# A minibinder against vacuolar protein sorting-associated protein 28 homolog

The target was vacuolar protein sorting-associated protein 28 homolog, from Protostomia.

Target sequence: MCKYKMDCPAALERIKEGRPITIKDDKMNISKSIADFVSLSITVMDKLRMDMHAVDQIYPDLKELYEIMSRLSILPSDFEGRDKVKCWIDKLDGMTASDVLSESESRQLVFDIESSYNAFDRVLHTSS

Starting minibinder: SFDFYFALFDVAQYFAKNGDADEAEELFDKLMPRFEARAGDDDDERRQLDAVERAFDEILRELREAEESRRSQ

The two are predicted to dock like this:
């Protein structure tokens, strides 16, 4: 396989084709992704505080949150907030859409989302 | 809790260092109503939100001034 340094061409080519340019989405502009992360974290915590504990109400948001964190280039590859959210996604994968988180599960999820949010904030703080 | 207001403040500072004023304002306008709704009538949370808003206004002013110096040159 050609593994000599595919320095920029292949990566640049994928940027042009894969994200045409929904350039506003893929302009390597992390500002939109930061806003999306903050907004969605708040949404999840607000849903849980309003007793919206059904899996089908929470799971899509967790998946989107995980995807946002996966494209945030300022996050380290071992970002603890991503791992916490992934653990919850894996847990909910084993449940049905109409299942409801118990009170203790809901409290732990809120705590884990708050922890992920605080970890993200620390990254922003050091990147400023 | 104060966690969310710290993040909003840190987002504002991130844009001061890295940002475009229009993007910063658009982001803040998107997020501010959510934080206002969370703060509600709680005096401590409203005070923190007011402080963040003032800090953002200063950051935005600085970004706009820097952009005017570089305006579409």
């Amino acid at each position: 396989m050609c593994k000599y340094k595919m320095d920029c061409p292949a990566a640049l080519e994928r940027i042009k084709e894969g994200r045409p340019i929904t350039i506003k989405d893929d302009k390597m502009n992390i500002s939109k992704s930061i806003a999306d992360f903050v907004s969605l974290s708040i949404t999840v915590m607000d849903k849980l505080r309003m007793d919206m504990h059904a899996v089908d109400q929470i799971y899509p948001d967790l998946k989107e949150l995980y995807e946002i964190m996966s494209r945030l280039s300022i996050l380290p590859s071992d970002f603890e907030g991503r791992d916490k959210v992934k653990c919850w996604i894996d847990k909910l994968d084993g449940m049905t859409a109409s299942d409801v988180l118990s009170e203790s599960e809901s409290r732990q999820l809120v705590f884990d989302i708050e922890s992920s949010y605080n970890a993200f904030d620390r990254v922003l703080h050091t990147s400023s | 809790s104060f966690d969310f207001y710290f993040a909003l403040f840190d987002v504002a500072q991130y844009f001061a260092k890295n940002g475009d004023a229009d993007e910063a304002e658009e982001l803040f306008d998107k997020l501010m109503p959510r934080f206002e709704a969370r703060a509600g009538d709680d005096d401590d949370e409203r005070r923190q939100l007011d402080a963040v808003e003032r800090a953002f206004d200063e950051i935005l002013r600085e970004l706009r001034e820097a952009e005017e110096s570089r305006r579409s040159q």

Every structure here was computed, and each statement about binding is a prediction from those models, not a measurement.

## The first helix and the loop before it

Once F15D was made, the predicted interaction with the target was undermined. F15, in the binder's first helix, had rested against the target's S31, and with aspartate there the complex could not be modelled with confidence. A short, charged side chain probably made a poor substitute for a ring covering the target's surface. The starting design remained the baseline.

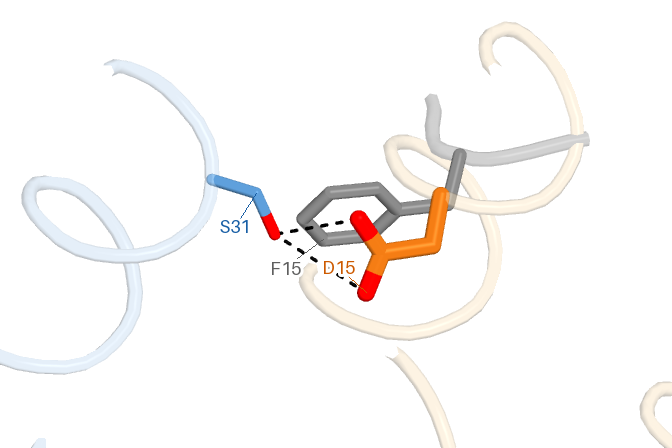
F15D beside the target's S31, with the old side chain in gray, the new one in orange and target residues in blue. The close-ups each come from a single predicted structure, whose polar contacts are dashed; some don't hold up in repeat predictions, and the text doesn't count them.

The next change was F4L+A7I, and its predicted effect was a tighter hold. In the binder's opening loop, L4 kept the phenylalanine's contacts with the target's I42 and Y117, lost M45 and added a backbone hydrogen bond to Y117. In the first helix, A7 had reached only Y117, whereas I7 also met the target's V38, F120, D121 and L124. Better filling of this largely nonpolar patch was a plausible cause, although the pose shifted and neither mutation was tested alone. Both entered the baseline.

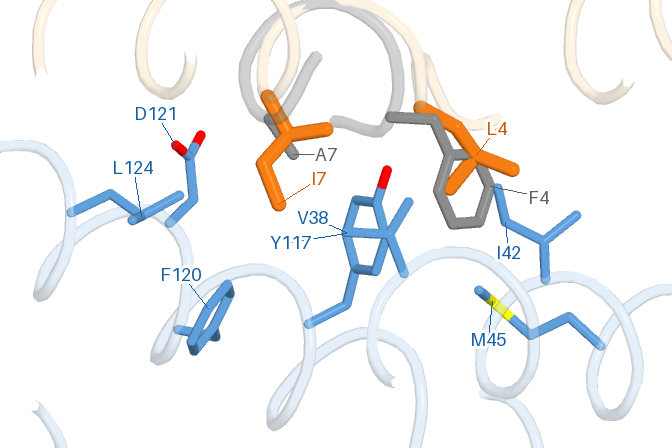
F4L+A7I among the target's V38, I42, M45, Y117, F120, D121 and L124.

Where L4D+I7L was made, predicted affinity slipped. The binder's D4 still touched the target's I42 and hydrogen-bonded to Y117, but brought a charge into nonpolar surroundings. L7, the same size as isoleucine but branched differently, no longer reached the target's F120 or L124. Either change could have outweighed a new contact between the binder's V11 and the target's I34. The pair was discarded.

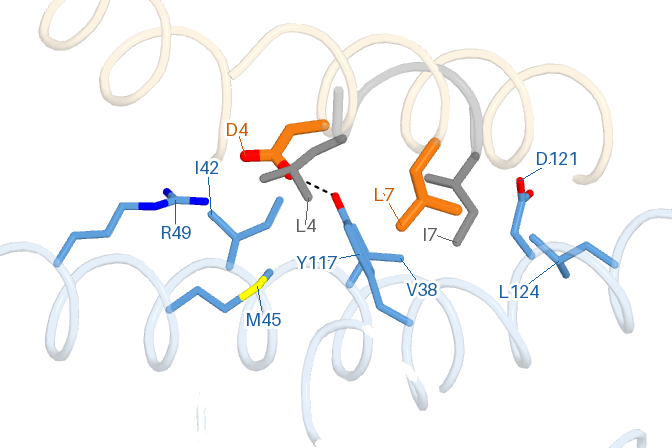
L4D+I7L with the target's V38, I42, Y117, D121 and L124.

After I7R, the binder was predicted to bind far more loosely, and no reliable pose emerged. Although the target's D121 offered an opposite charge nearby, the other neighbours of the binder's I7 were hydrophobic or aromatic. The site probably could not accommodate a long side chain whose charged tip needed water or polar partners.

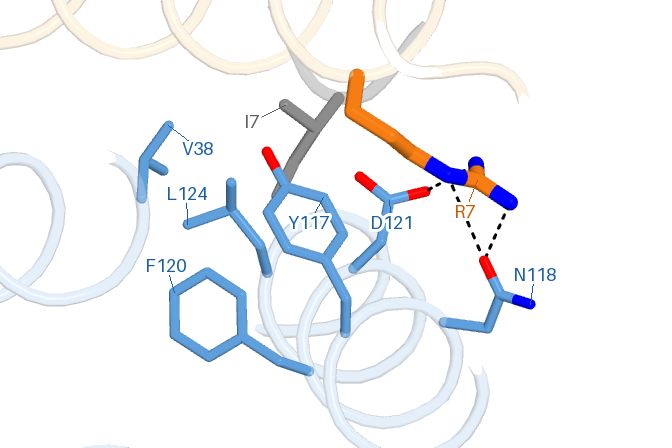
I7R near the target's V38, Y117, F120, D121 and L124.

Once I7Y+R34D was made, the modelled interaction was severely undermined, leaving the binder's placement uncertain. Tyrosine may have been too bulky for the space I7 had filled. In the binder's second helix, R34 had lain against the target's I42 and formed a salt bridge with D46, which an aspartate would tend to repel. The two effects could not be separated, and the baseline stood.

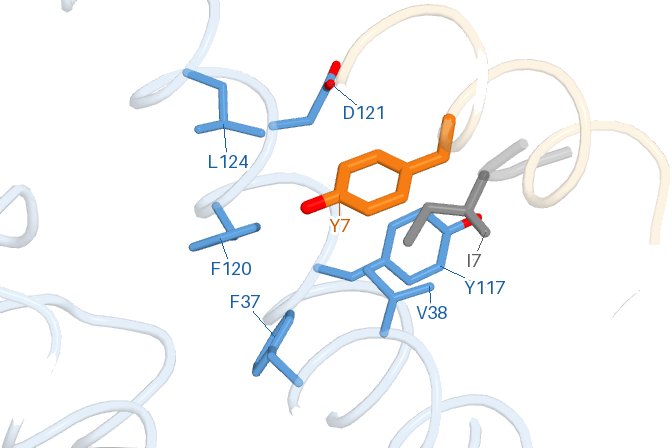
I7Y near the target's V38, Y117, F120, D121 and L124.

With Q13R, the predicted hold was neither tighter nor looser. Glutamine and arginine at this first-helix position both merely grazed the target's terminal S128, and a new contact between the binder's D10 and the target's L124 made no evident difference. The position seemed too peripheral for its charge to matter, and Q13 was kept.

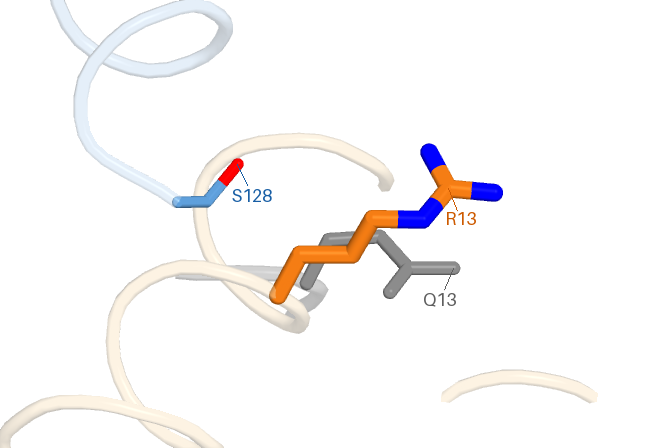
Q13R beside the target's S128.

Where D10E+F15Y was made, predicted affinity fell sharply, and the model gave no dependable pose. The binder's D10 had hydrogen-bonded to the target's H125 while sitting close to the like-charged D121, and F15 had covered the target's S31 and I34. An extra methylene could have misplaced the acid, or an added hydroxyl could have crowded the ring's site. Conservative as they looked, the mutations were not tolerated together.

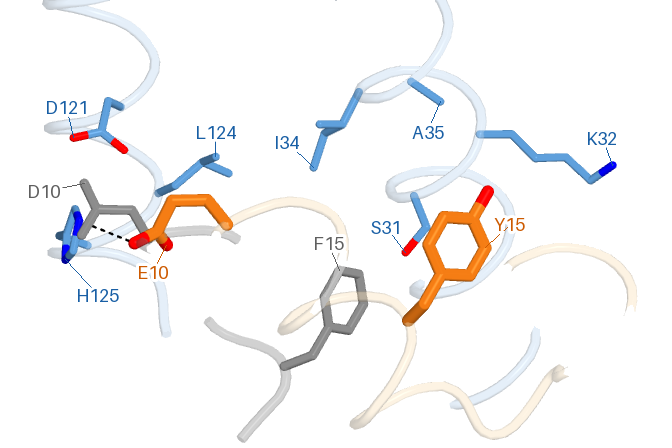
D10E+F15Y with the target's S31, I34, D121, L124 and H125.

After V11I+Y14V, binding was expected to be much weaker, with no trustworthy arrangement of the complex. In the first helix, V11 had only brushed the target's I34 and L124, while Y14 had lain against L124 and S127. Valine probably could not span the distance covered by the ring, though the larger residue at binder position 11 may also have contributed. Neither mutation was kept.

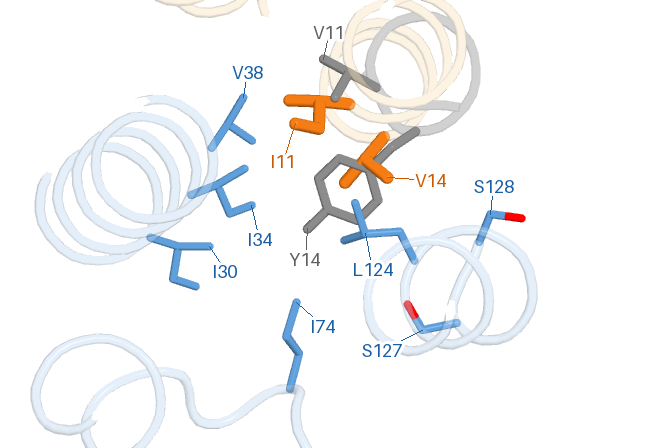
V11I+Y14V near the target's I30, I34, L124 and S127.

## The second helix

Once F35L+R38I was made, the predicted interaction was greatly undermined. The binder's F35 had sat against the target's V38 and I42, but L35 found no stable partner. The binder's I38 gave up the arginine's salt bridge to the target's D46 and scarcely reached D46 or R49. Other contacts rearranged, with the binder's I7 losing the target's F120 and L124. Removing the ring may have unsettled both helices, but the paired design could not establish this, and it was dropped.

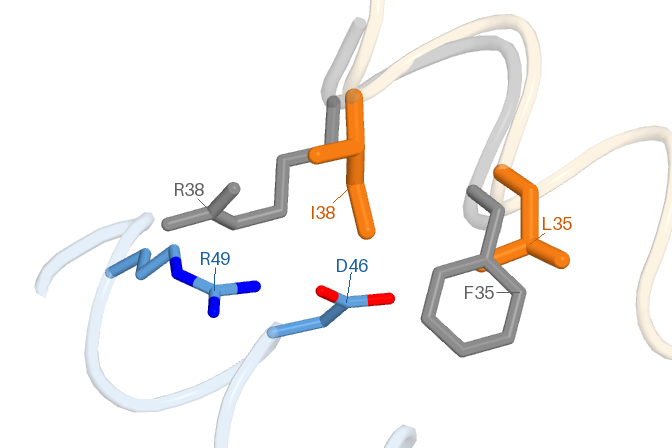
F35L+R38I near the target's D46 and R49, with the old binder laid onto the new pose.

The change R34T left the predicted hold about the same. The binder's T34 preserved contact with the target's I42 and traded the salt bridge to D46 for a hydrogen bond to S39. That bridge therefore seemed replaceable, at least by another polar contact. The baseline retained R34.

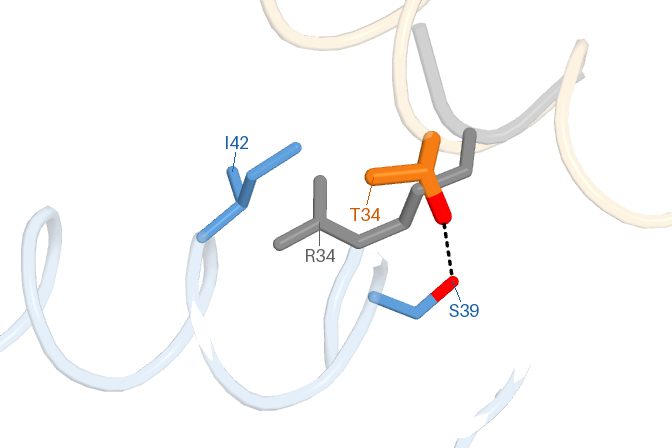
R34T with the target's S39 and I42, the old binder laid onto the new pose.

Where L31Q was made, modelled affinity declined. The binder's L31 had nestled against the target's A35 and V38, whereas glutamine made only glancing contact with S39. A polar amide presumably gained little from a surface of methyl groups, and leucine stayed.

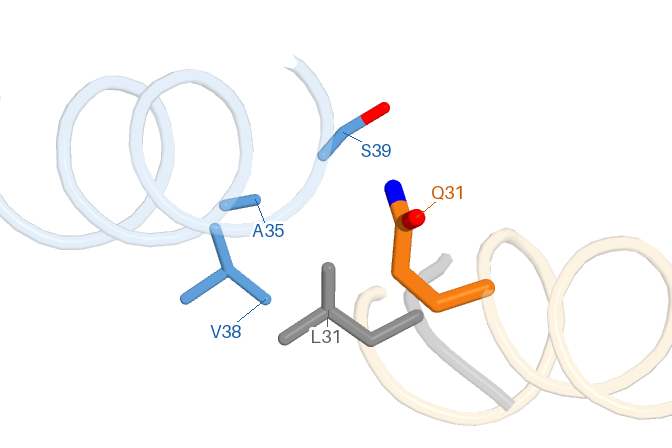
L31Q facing the target's A35, V38 and S39.

## The loops and the flanks of the interface

After F2D+D20E, the binder was predicted to bind as before. In the opening loop, D2 lost the phenylalanine's contacts with the target's E114, Y117 and N118. In the loop between the helices, E20 lay more fully against the target's K27 than aspartate had. The changes may have been individually minor or may have cancelled, and neither was adopted.

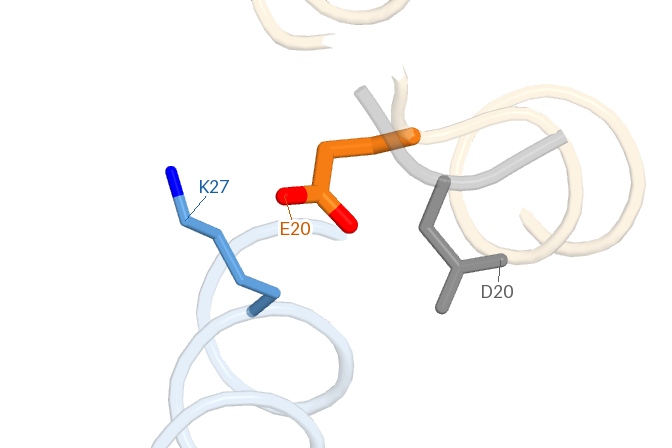
D20E beside the target's K27.

Once Y14T was made, the computed interaction was badly undermined, and the binder had no convincing pose. This mutation removed the ring from the target's L124 and S127 with no accompanying change. Together with the earlier valine design, it suggested that a short, β-branched side chain could not replace tyrosine in the binder's first helix, whether or not it carried a hydroxyl.

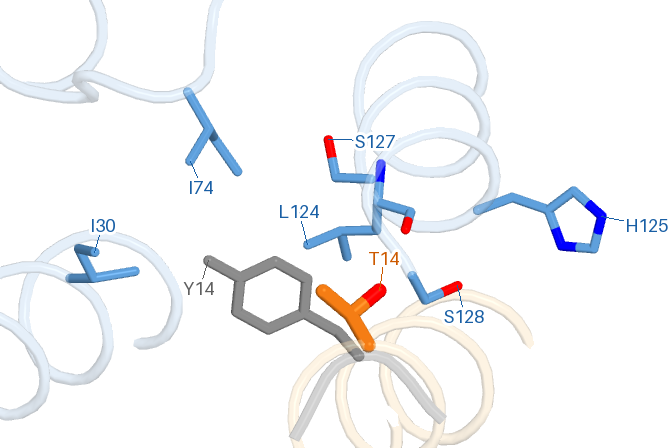
Y14T near the target's I30, L124 and S127, with the variant laid onto the earlier design's pose.

The next change, E23D+R38V, tightened the predicted hold. In the second helix, E23 had touched the target's K27 and S31 and hydrogen-bonded to the backbone of M28, while D23 only skimmed S31. The binder's V38 lightly touched the target's I42, losing both the arginine's attraction to D46 and its unfavorable proximity to R49. These sparser contacts did not readily explain the gain. Both mutations joined the baseline.

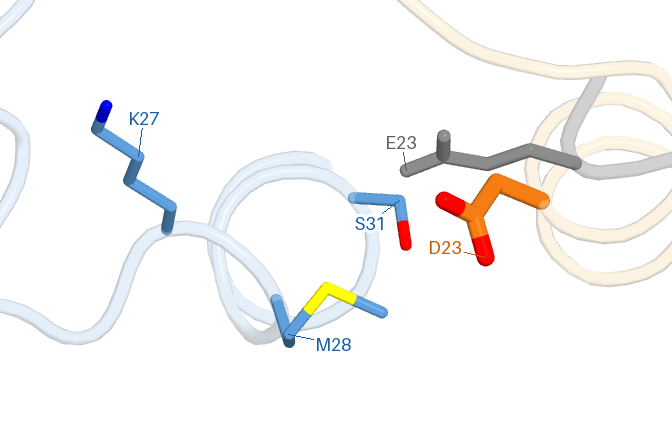
E23D with the target's K27, M28 and S31.

Where G19L was made, predicted affinity climbed steeply. Glycine, in the loop between the binder's helices, had made no lasting contact, whereas leucine settled against the target's M28 and S31. The pose shifted, bringing the binder's L4, D10 and Y14 against the target's M45, L124 and I34, respectively. Some contacts were lost, including the bridge from the binder's R34 to the target's D46. The new hydrophobic anchor probably helped both locally and by reseating the binder, and it was carried forward.

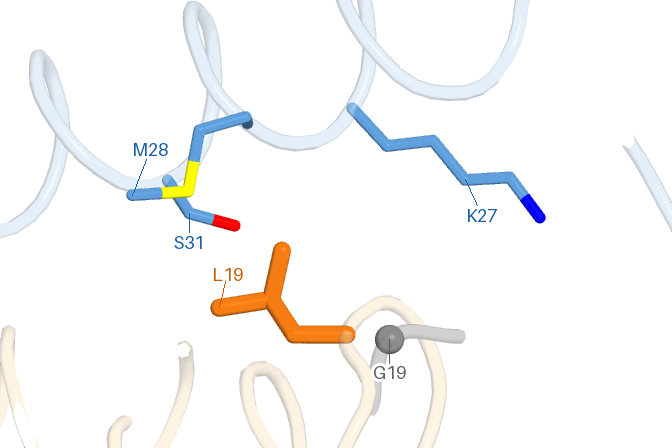
G19L with the target's K27, M28 and S31, the old binder laid onto the new pose.

## The second helix and its neighbouring positions

After L27P+L31F, the binder was expected to bind much more loosely and could not be placed reliably. Its L27 had contacted the target's M28, S31 and K32, and its L31 had met A35 and S39. Proline, lacking a backbone NH, could have distorted the second helix, while phenylalanine could have crowded the target's surface. Both leucines were retained.

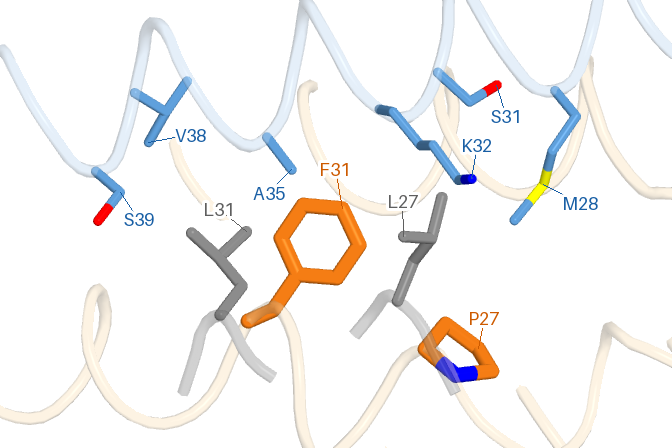
L27P+L31F near the target's M28, S31, K32, A35 and S39, with the variant laid onto the earlier design's pose.

Once F2G+V38R was made, the predicted interaction was preserved. Binder position 2 had no persistent target contact before or after. The binder's V38 had by now settled against the target's I42 and D46; restoring arginine gave up I42 and brought back both the bridge to D46 and the like charge near R49. The binder's R34 also regained its bridge to D46. Attraction and repulsion may have roughly balanced, which cautioned against crediting valine alone for the earlier gain. The baseline was unchanged.

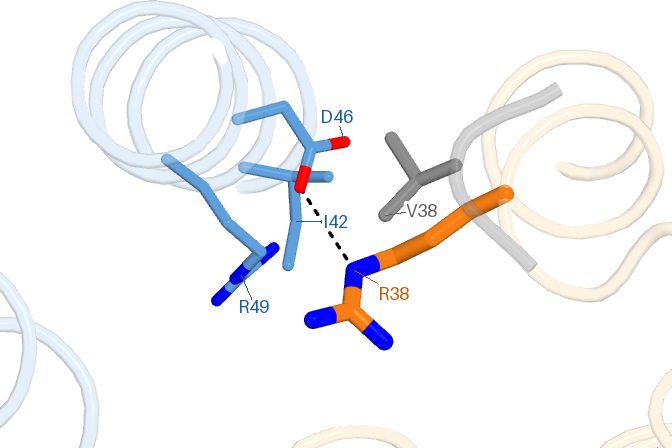
V38R with the target's I42, D46 and R49.

With L19M+L31I, the predicted hold became looser. The binder's M19 kept the target's M28 but lost S31, and its I31 kept A35 but lost S39. Farther away, the binder's L4, I7 and D10 lost the target's M45, V38 and L124, respectively, though I7 gained N118. Both replacements were hydrophobic, so shape probably mattered at one or both sites. The pair was not kept.

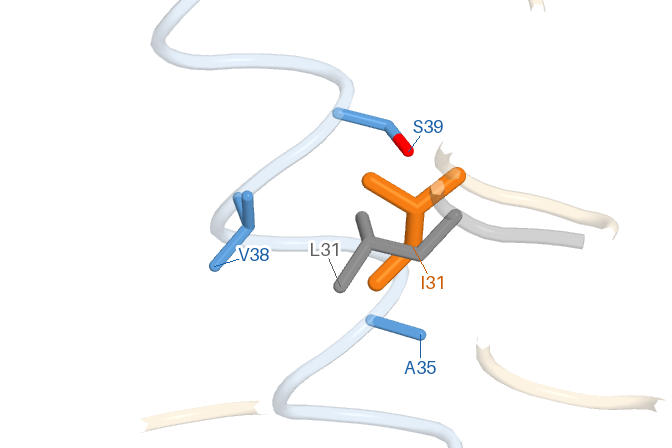
L31I facing the target's A35, V38 and S39.

## What the target favored

The best design carried F4L+A7I+G19L+E23D+R38V. It had a confidently modelled interface and was predicted to bind far better than the starting design.

Final sequence: SFDLYFILFDVAQYFAKNLDADDAEELFDKLMPRFEAVAGDDDDERRQLDAVERAFDEILRELREAEESRRSQ

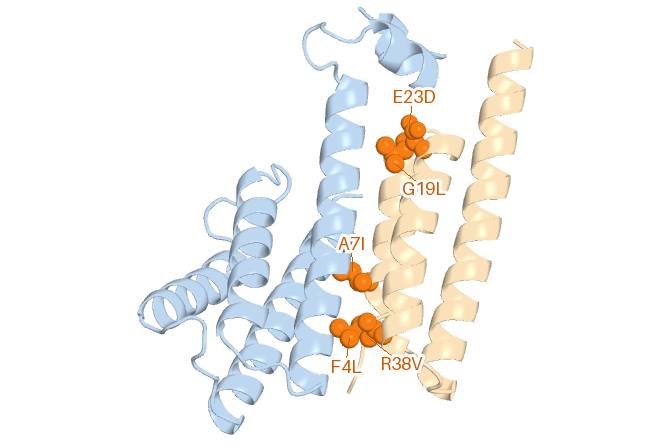
The final complex, with the target in pale blue, the binder in pale orange and side chains that differ from the start as orange spheres.

The predictions favored well-fitted hydrophobic side chains along both binder helices and the adjoining loops. At one end, the binder's L4 and I7 covered the target's V38, I42, M45, Y117 and L124. At the other, the binder's L19, the clearest gain from a single mutation, covered the target's M28 and S31. Between them, the models favored an aromatic ring at binder position 14, against the target's I30, I34 and L124, along with phenylalanine at 15 and leucine at 31. Support for keeping the binder's D10, L27 and F35 came only from paired mutations.

Binder positions 2, 13, 20, 34 and 38 appeared more forgiving, and salt bridges to the target's D46 brought no clear predicted advantage. The predictions argued against charge at binder positions 7 and 15, a short side chain at 14 and a polar one at 31. Less directly, they disfavored proline within the second helix and changes in bulk or branching where a side chain already fitted.